Nanobody substitutions on a helical and strand surface of bacterial ribonuclease HII

An arginine on a helix stood near the middle of the site studied here, its long, positively charged side chain set beside a leucine and a glutamate one turn further along. The target was bacterial ribonuclease HII, an enzyme that cuts the RNA strand of RNA–DNA hybrids, and the binder was a nanobody of 112 residues. All effects on binding reported here are computational predictions, not measurements, and so are the structures. Whether any of these designs truly binds is unknown. Numbering runs sequentially along each chain, so it departs from the usual antibody schemes.

Target sequence: MATYEEKARRQGYKLVAGVDEAGRGPLAGPVVAAACILPPRFRVPGVNDSKKLTPQKRAQLFQEITTHPKVIYGVGIVATEIIDTINILQATIQAMLDAVNQLSSQPQALLVDGLQLPHPVIPCQKLIHGDSLSLCIAAASIIAKETRDRLMVELDQQWPAYGFAQHKGYGTQQHLDALREHGPCPIHRKTFEPIKSMFAEALNCSIC

Starting nanobody sequence: EVQLVESGGGLVQAGGSLRLSCVASGITISNSFLAWYRQPPGNERDWVATIIGNFILYADSVKGRFTVSRDNAKNTLYLQMNSLEPEDTATYYCWDGHRNIWGQGTLVTVSS

Predicted structure:
Amino acid sequence: MATYEEKARRQGYKLVAGVDEAGRGPLAGPVVAAACILPPRFRVPGVNDSKKLTPQKRAQLFQEITTHPKVIYGVGIVATEIIDTINILQATIQAMLDAVNQLSSQPQALLVDGLQLPHPVIPCQKLIHGDSLSLCIAAASIIAKETRDRLMVELDQQWPAYGFAQHKGYGTQQHLDALREHGPCPIHRKTFEPIKSMFAEALNCSIC
Amino acid sequence: EVQLVESGGGLVQAGGSLRLSCVASGITISNSFLAWYRQPPGNERDWVATIIGNFILYADSVKGRFTVSRDNAKNTLYLQMNSLEPEDTATYYCWDGHRNIWGQGTLVTVSS
């Protein structure tokens, strides 16, 4: 899994960051991106199996990665209001750029999961299924996912009627039922269906 | 060993202000995942605010009245509490989300 990082080092890139996001698909809450630079010979068991993690194992790995003295990481978070303004693709790009900007050392190359990141200075390589192919992307994926999940648990305390602690804002049947019963709350993505249609109905009712 | 120590609680009249501090040891708070929680007497612990890097999020009940900030040189997280109300009475806790570690808490009592 560290092959892409090793290739980059052999090409003269000493600091390589992996980039990934969480939260493009949910109906509510922010999109979160993480950027992660791993030390040479990084060895934390289970990071390379990131796609099959239990919530408990992911939380454990999150702690091990983010408290590791030689790991450098950054997090970018883009709130629902901005997602509704610039769309989810542009919000994801912004979150990834913000995550890279938060790194305490500037990387010389970026390995990005599933999209071409238009960084103005740092060369970027897009990797399809990059969290399965690159250890630094796998680490970034864990950081982004756990960070977003914990934010959604906090937001559940603010709006407990929707089940955000369970579904993390995804369009489960529980979430859709709550939307029909209570309407959207402030962290719902107003440009996403079915919320967009609910908003349009509310405006049309005002002209009745 | 990682420790979080809250201070600055006390008795204050409604409409008043307090500044809480959370001094961290054994970690660097500049890129930490930190939060403030509070536990009103006889109730469960409620989320107040979270800071992750430059991102800050507030519960609606405190938005506009409370401000989170960080002093990296002092390794200290702050909660500035303005326009305090009796329902703000609680023990306030600092939390490190990376390690799931809590401070001991500091009591804030708001009298009418």

The arginine is Arg150 of the target, and the glutamate is Glu154. In the starting model, the nanobody's CDR1 residue Phe33 packed on Arg150, and the backbone of Gly97 in CDR3 hydrogen-bonded to it. CDR2 covered a largely nonpolar patch of the target: Ile52 lay against Val75, Ile77, Thr147 and Leu151, Phe55 against Ile77 and Leu151, and Leu57 against Leu155. Thr50 hydrogen-bonded to Glu154. At the far edge, His98 of CDR3 sat among Phe62, Thr66 and Tyr73, while Arg99 packed on Gln63 and Thr67.

The first mutant, N31I/F55I/A59S, is expected to be a far weaker binder than the start, which remained the running best. Asn31 in CDR1 had bonded to target Tyr73 through its backbone, Phe55 had covered Ile77 and Leu151, and Ala59 had only grazed Gln158. The model found no reliable placement for the mutant, so its new contacts cannot be read. The old ones do not show which substitution was responsible.

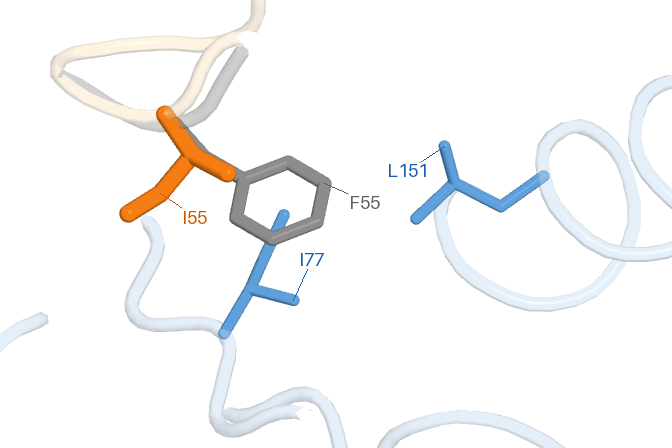
F55I near target residues Ile77 and Leu151, with the old side chain in gray, the new one in orange and the target in blue, the variant being laid onto the earlier design's pose. Each close-up shows one of several predicted models, with close polar atoms joined by dashes; only those that persist from model to model count as bonds in the text.

T50K/H98M changed one residue in CDR2 and one in CDR3, and computed binding went down by a large margin; the start was kept. Thr50 had hydrogen-bonded to the target's Glu154, and His98 had packed on Phe62, Thr66 and Tyr73 while hydrogen-bonding to Tyr73. No dependable pose emerged. Methionine cannot replace histidine's hydrogen bond, which may have contributed, although the effect of the lysine was not separated.

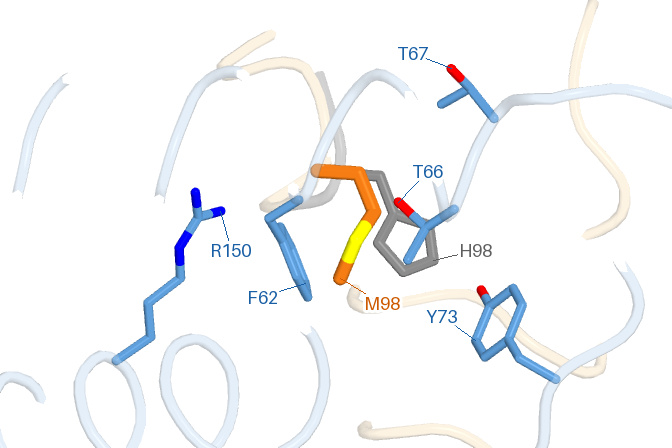
H98M near target residues Phe62, Thr66, Thr67, Tyr73 and Arg150, laid onto the earlier design's pose.

With F55I/L57F/R99K, two CDR2 residues and one CDR3 residue were exchanged. This mutant, too, is expected to be a much weaker binder, and the running best did not change. Phe55 had packed on Ile77 and Leu151 of the target, Leu57 on Leu155, and Arg99 on Gln63 and Thr67. The prediction again lacked a trustworthy pose. The extra bulk of phenylalanine at position 57 may have been hard to accommodate, but the three effects cannot be separated.

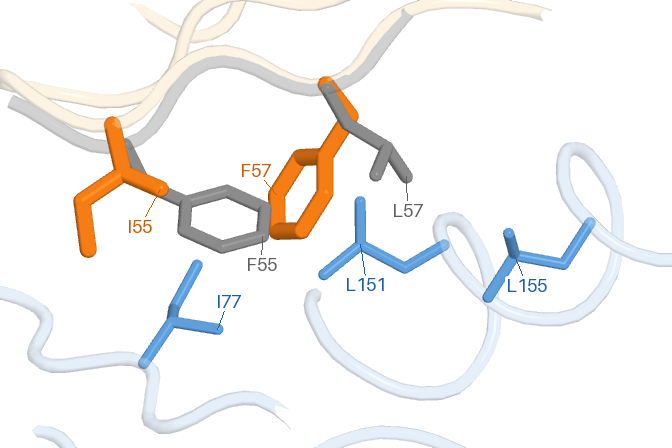
F55I and L57F near target residues Ile77, Leu151 and Leu155, laid onto the earlier design's pose.

T50S/F55Y/L57P lay wholly within CDR2. Computed binding dropped steeply, and the start stayed in place. Serine kept the hydroxyl type that Thr50 had used towards target Glu154, and tyrosine kept an aromatic ring where Phe55 had met Ile77 and Leu151. Proline, however, offers less nonpolar reach than the leucine that had covered Leu155, which may be part of the reason; without a settled pose, this remains a guess.

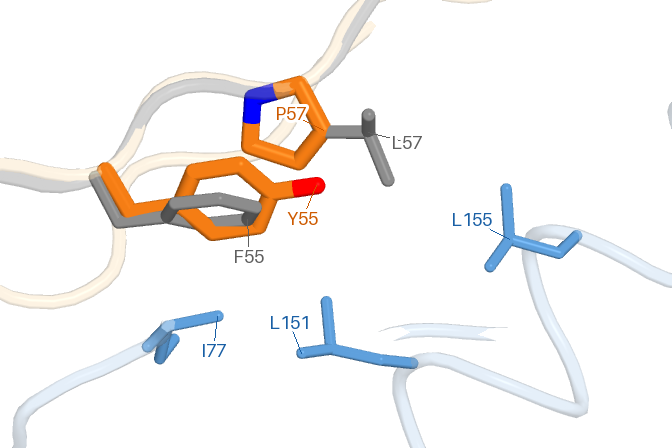
F55Y and L57P near target residues Ile77, Leu151 and Leu155, laid onto the earlier design's pose.

The mutant F33I/I52F exchanged nonpolar residues in CDR1 and CDR2. It is expected to bind far more weakly than the running best, which was retained. Phe33 had rested on the target's Arg150, and Ile52 had touched Val75, Ile77, Thr147 and Leu151. The mutant could not be placed with confidence. Position 52 already had four target neighbours, so the larger phenylalanine may have been too bulky there.

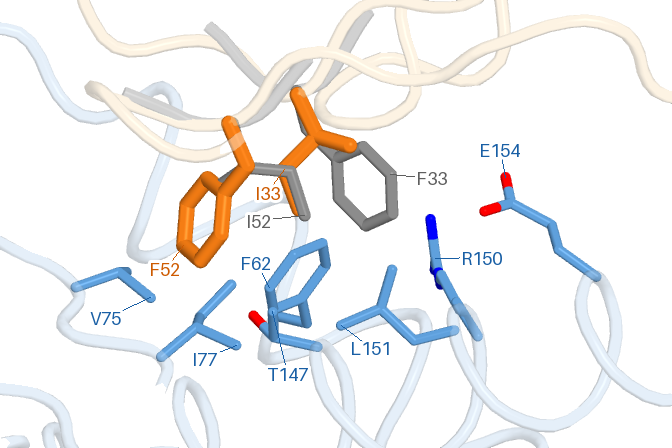
F33I and I52F near target residues Phe62, Val75, Ile77, Thr147, Arg150, Leu151 and Glu154, laid onto the earlier design's pose.

N31Y/T50F introduced an aromatic side chain in CDR1 and another in CDR2. Down went computed binding, again by a large amount, and nothing was carried forward. Asn31 had reached target Tyr73 through its backbone, whereas Thr50 had used its side chain to hydrogen-bond to Glu154. Phenylalanine cannot make that second bond, a plausible cost, but the pose was too uncertain to show what replaced it.

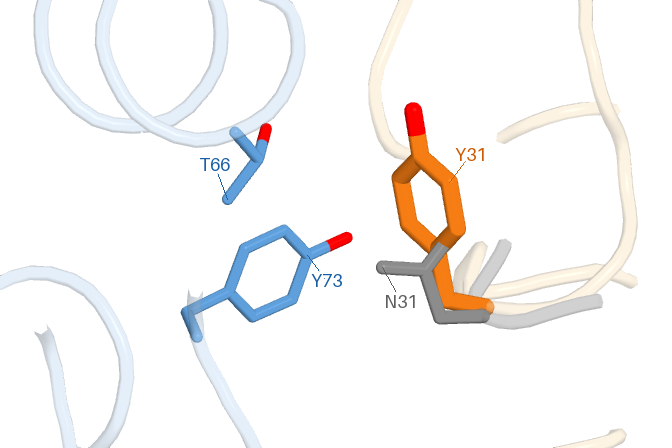
N31Y near target residues Thr66 and Tyr73, laid onto the earlier design's pose.

In F33E/F55V, a negative charge replaced one CDR1 aromatic and a smaller nonpolar residue replaced one in CDR2. The mutant is expected to be a far weaker binder, so the start was still the running best. Phe33 had packed on Arg150 of the target, and Phe55 on Ile77 and Leu151. Glutamate might have been expected to suit Arg150, and with no confident placement the contacts do not explain the loss.

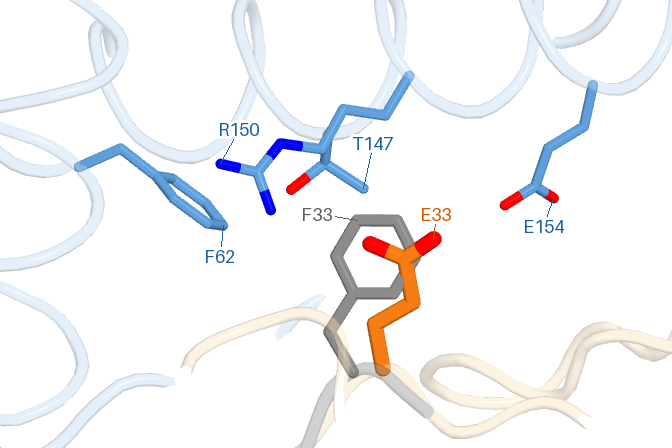
F33E near target residues Phe62, Thr147, Arg150 and Glu154.

S32H/G97H placed one histidine in CDR1 and another in CDR3, and computed binding went up by a large margin; this mutant became the running best. Ser32 had made no steady contact, and His32 only grazed the target's Tyr73. At position 97 the backbone bond to Arg150 survived, while the new side chain packed on Arg150 and hydrogen-bonded to both Arg150 and Glu154. Phe33 also gained Leu151, and His98 a hydrogen bond to Thr66. His97 probably mattered more, since it supplied polar contacts that glycine could not, but the pair was not tested apart.

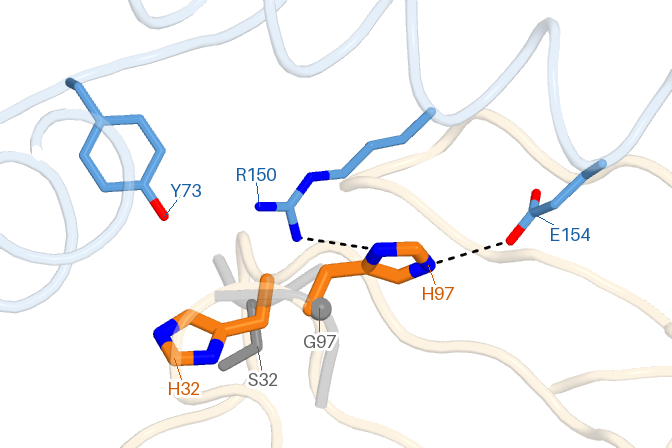
S32H and G97H near target residues Tyr73, Arg150 and Glu154.

Built on that design, F33S/A35K/F55I altered two CDR1 residues and one in CDR2. It is expected to be a much weaker binder and was not kept. Phe33 by then packed on target residues Thr147, Arg150, Leu151 and Glu154, Ala35 grazed Glu154, and Phe55 covered Ile77 and Leu151. No reliable pose was obtained. The small, polar serine would have given up much of the nonpolar surface at position 33, one possible cause among three.

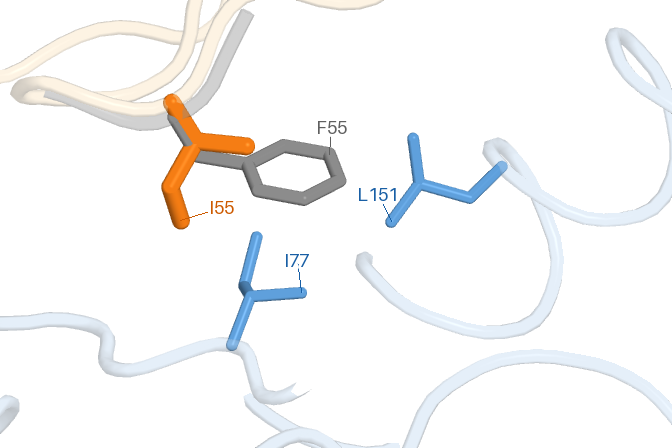
F55I near target residues Ile77 and Leu151, laid onto the earlier design's pose.

S30R/F33M changed two CDR1 positions. Computed binding went up, and the mutant became the running best. Arg30 came within loose reach of the target's Gln102 and Ser104, where Ser30 had made no steady contact. Met33 kept its packing on Arg150 and Leu151 but lost Thr147 and Glu154, and His98 lost its hydrogen bond to Tyr73. The contact changes do not account for the gain; methionine's flexible, nonpolar side chain may simply have suited the site.

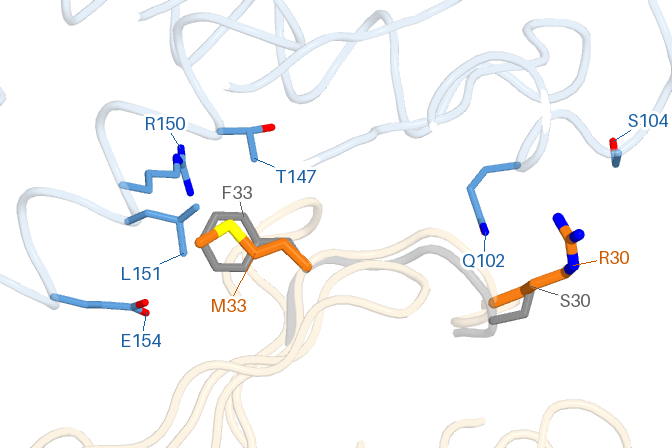
S30R and F33M near target residues Gln102, Ser104, Thr147, Arg150, Leu151 and Glu154.

I52V/F55S/N100E trimmed two CDR2 side chains and added a negative charge in CDR3. The mutant is expected to be a stronger binder and replaced the running best. Val52 kept Val75 and Ile77 of the target but gave up Leu151, and Ser55 kept only Ile77. Asn100 had made no steady contact, whereas Glu100 packed on Gln63 and formed a salt bridge with Arg150. That pairing of opposite charges probably helped, though Met33, Tyr37 and Trp47 gained contacts as well, and no substitution was isolated.

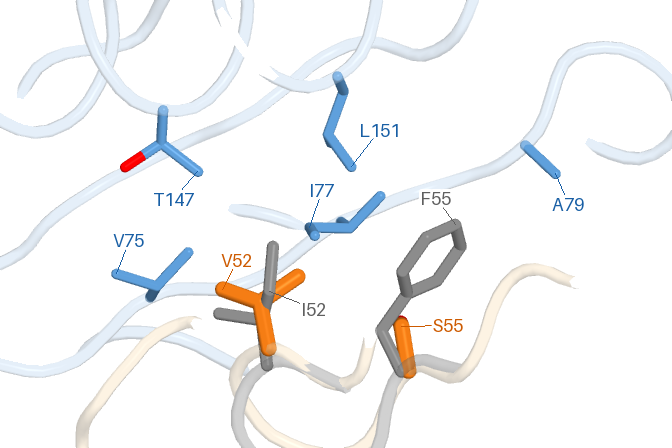
I52V and F55S near target residues Val75, Ile77, Ala79, Thr147 and Leu151.

For T50F/H97E/R99L, one CDR2 and two CDR3 residues were exchanged, and computed binding fell sharply; the running best stood. Thr50 had hydrogen-bonded to target Glu154, His97 had engaged both Arg150 and Glu154, and Arg99 had packed on Thr67. The mutant's position was not confidently resolved. Glutamate at 97 would have brought a negative charge close to Glu154, a possible source of repulsion, but the other two changes may have contributed.

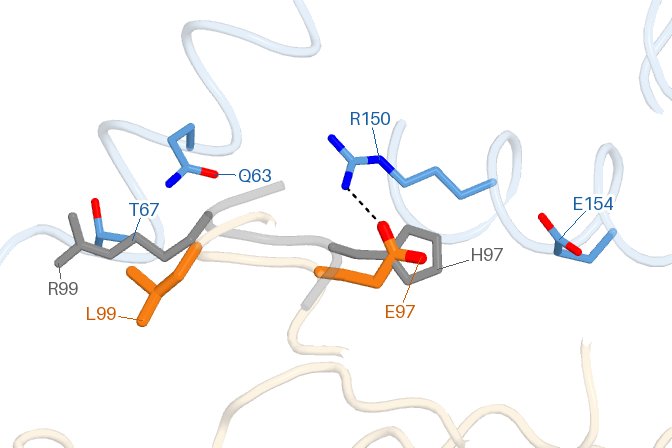
H97E and R99L near target residues Gln63, Thr67, Arg150 and Glu154.

G53P/L57F stayed within CDR2. It is expected to be a weaker binder, by a clear rather than a drastic margin, and was set aside. Residue 53 grazed Val75 and Gln102 of the target both before and after. Phe57 kept Leu151 and gained Ile77, but lost Leu155, while Val52 lost Val75. The larger ring may have fitted less well than leucine, although proline's effect was not separated.

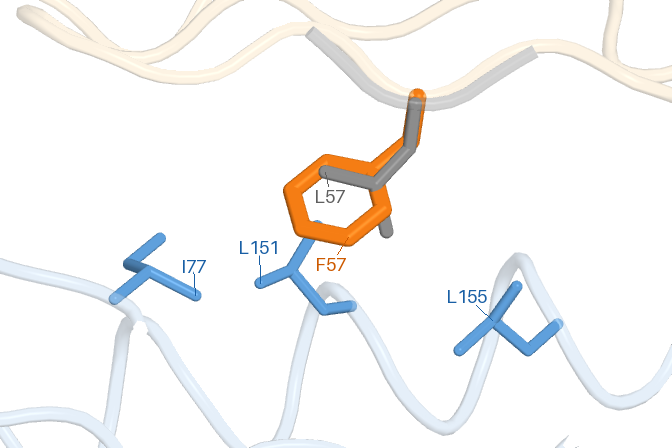
L57F near target residues Ile77, Leu151 and Leu155.

R30G/H98N removed a charged side chain from CDR1 and changed a polar one in CDR3. Computed binding was essentially unchanged, and the running best was kept. Gly30 lost the loose approach to the target's Gln102 and Ser104. Asn98 packed only on Phe62, yet hydrogen-bonded to both Thr66 and Tyr73, and Asn31 gained a side-chain bond to Tyr73. Retained polarity at position 98 may have offset the lost packing.

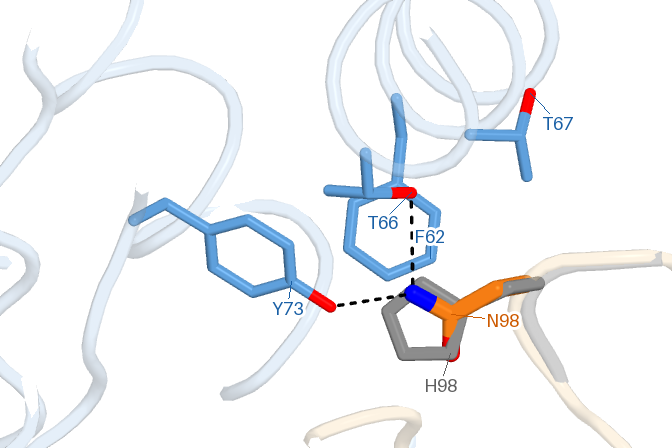
H98N near target residues Phe62, Thr66, Thr67 and Tyr73.

S55N/L57R/R99Y again touched CDR2 and CDR3, and this mutant is expected to be a far weaker binder; it was not carried forward. Asn55 still packed on target Ile77, and Tyr99 still packed on Thr67, adding a backbone bond to Gln63. Arg57 formed a salt bridge with Glu154 and a hydrogen bond to Gln158, but lost Leu151. Tyr37 lost its bond to Glu154, and Trp47 lost both Leu155 and its backbone bond to Gln157. The new charge pair apparently did not repay those losses.

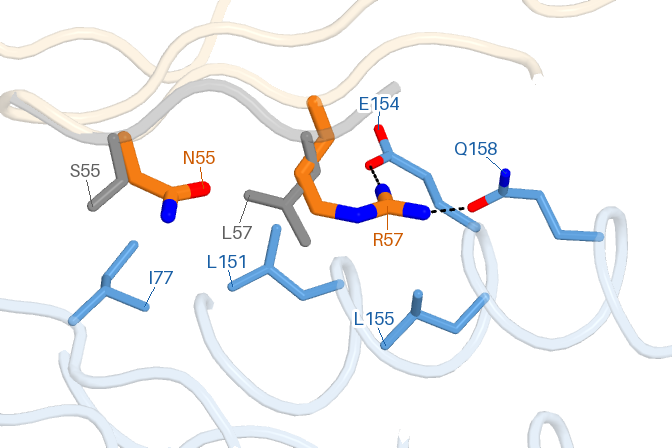
S55N and L57R near target residues Ile77, Leu151, Glu154, Leu155 and Gln158.

With H32L/N54S, a CDR1 histidine became nonpolar and a CDR2 asparagine became smaller. Computed binding held level, and the running best was retained. Residue 32 went on grazing the target's Tyr73, though no longer Thr66. Ser54 lost Asn54's hydrogen bond to Gln102, and Glu100 lost its packing on Gln63. These contacts were probably minor ones, unless two opposing effects cancelled out.

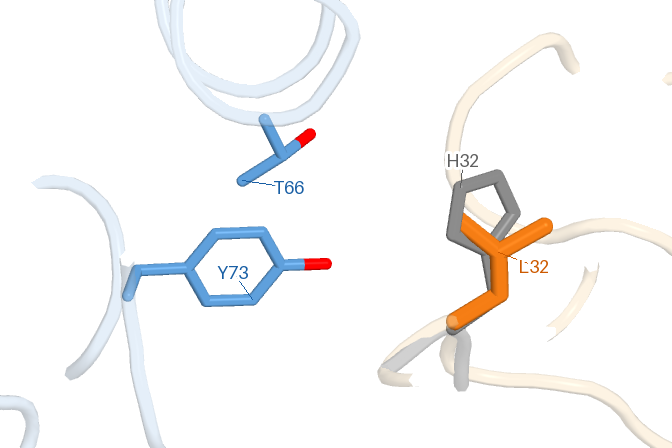
H32L near target residues Thr66 and Tyr73.

N54E/H97Q modified CDR2 and CDR3, and computed binding went down by a large margin, leaving the running best as it was. Glu54 lost the hydrogen bond to Gln102 of the target. Gln97 kept the backbone bond to Arg150, the packing there and the bond to Glu154, but not the side-chain bond to Arg150. Glu100 also lost Gln63. Such modest changes do not explain so large a fall.

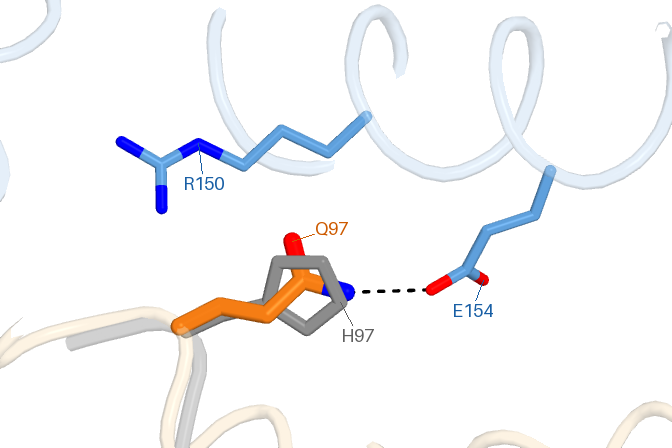
H97Q near target residues Arg150 and Glu154.

R30K/N31H/S55R altered two CDR1 residues and one in CDR2. The mutant is expected to be a much weaker binder, and the running best remained. Lys30 made no steady contact, and His31 lost all of Asn31's contacts with target Tyr73. Arg55 left Ile77 to pack on Leu176 and form a salt bridge with Asp177, while Val52 lost Val75 and Glu100 lost Gln63. The long, charged arginine may have drawn CDR2 away from its nonpolar patch, but the loss at position 31 could matter as much.

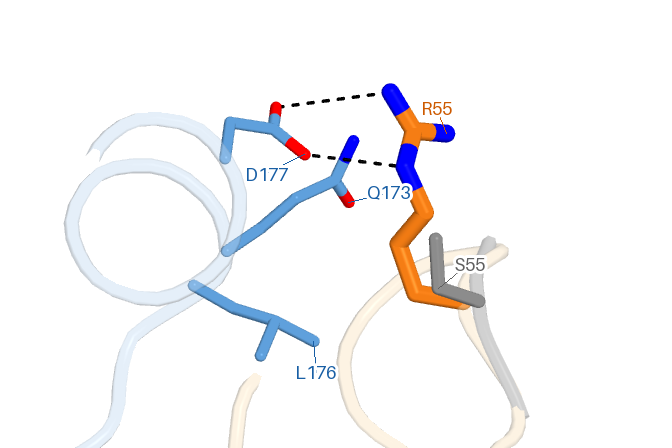
S55R near target residues Gln173, Leu176 and Asp177, with the old binder laid onto the new pose.

The overall best was therefore the mutant that introduced I52V/F55S/N100E, which also carried S30R, S32H, F33M and G97H. It is expected to be a far stronger binder than the start.

Best nanobody sequence: EVQLVESGGGLVQAGGSLRLSCVASGITIRNHMLAWYRQPPGNERDWVATIVGNSILYADSVKGRFTVSRDNAKNTLYLQMNSLEPEDTATYYCWDHHREIWGQGTLVTVSS

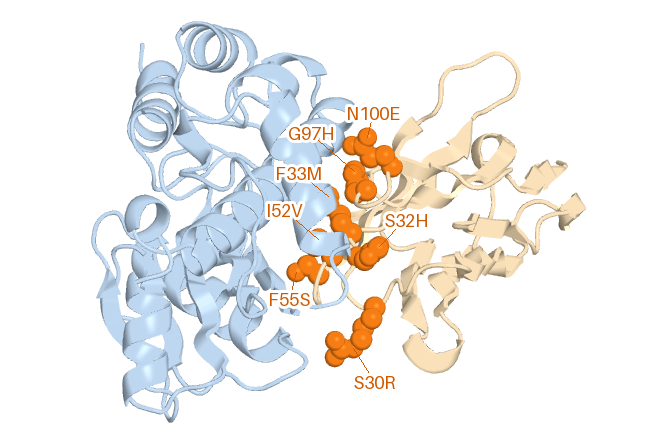
The whole final complex, with the target in pale blue, the binder in pale orange and the side chains that differ from the start as orange spheres.

What the predictions favored at this site was a polar and charged grip on Arg150 and Glu154, set beside modest nonpolar packing. Position 97 did best with histidine, which engaged both target residues; glutamate and glutamine there both appeared in much weaker mutants. Glutamate at position 100 paired with Arg150. Position 50 favored threonine, which hydrogen-bonded to Glu154, over lysine, serine or phenylalanine. Position 33 favored a large nonpolar side chain, phenylalanine at first and methionine in the best design, with isoleucine, serine and glutamate only in losing ones.

Over the target's Val75, Ile77, Leu151 and Leu155, the predictions favored valine or isoleucine at position 52, not phenylalanine, and leucine at 57, not phenylalanine, proline or arginine. Serine sufficed at 55, where isoleucine, valine, tyrosine, asparagine and arginine all belonged to weaker mutants. Near Tyr73, asparagine was favored at 31, and a polar histidine or asparagine at 98. Arginine was kept at 99, since lysine, leucine and tyrosine all came with losses. Positions 30 and 32 seemed more forgiving, as did 54 towards serine. Because every mutant combined substitutions, these preferences are patterns, not isolated effects; the safest reading is to avoid excess bulk in CDR2 and to preserve the contacts with Arg150 and Glu154.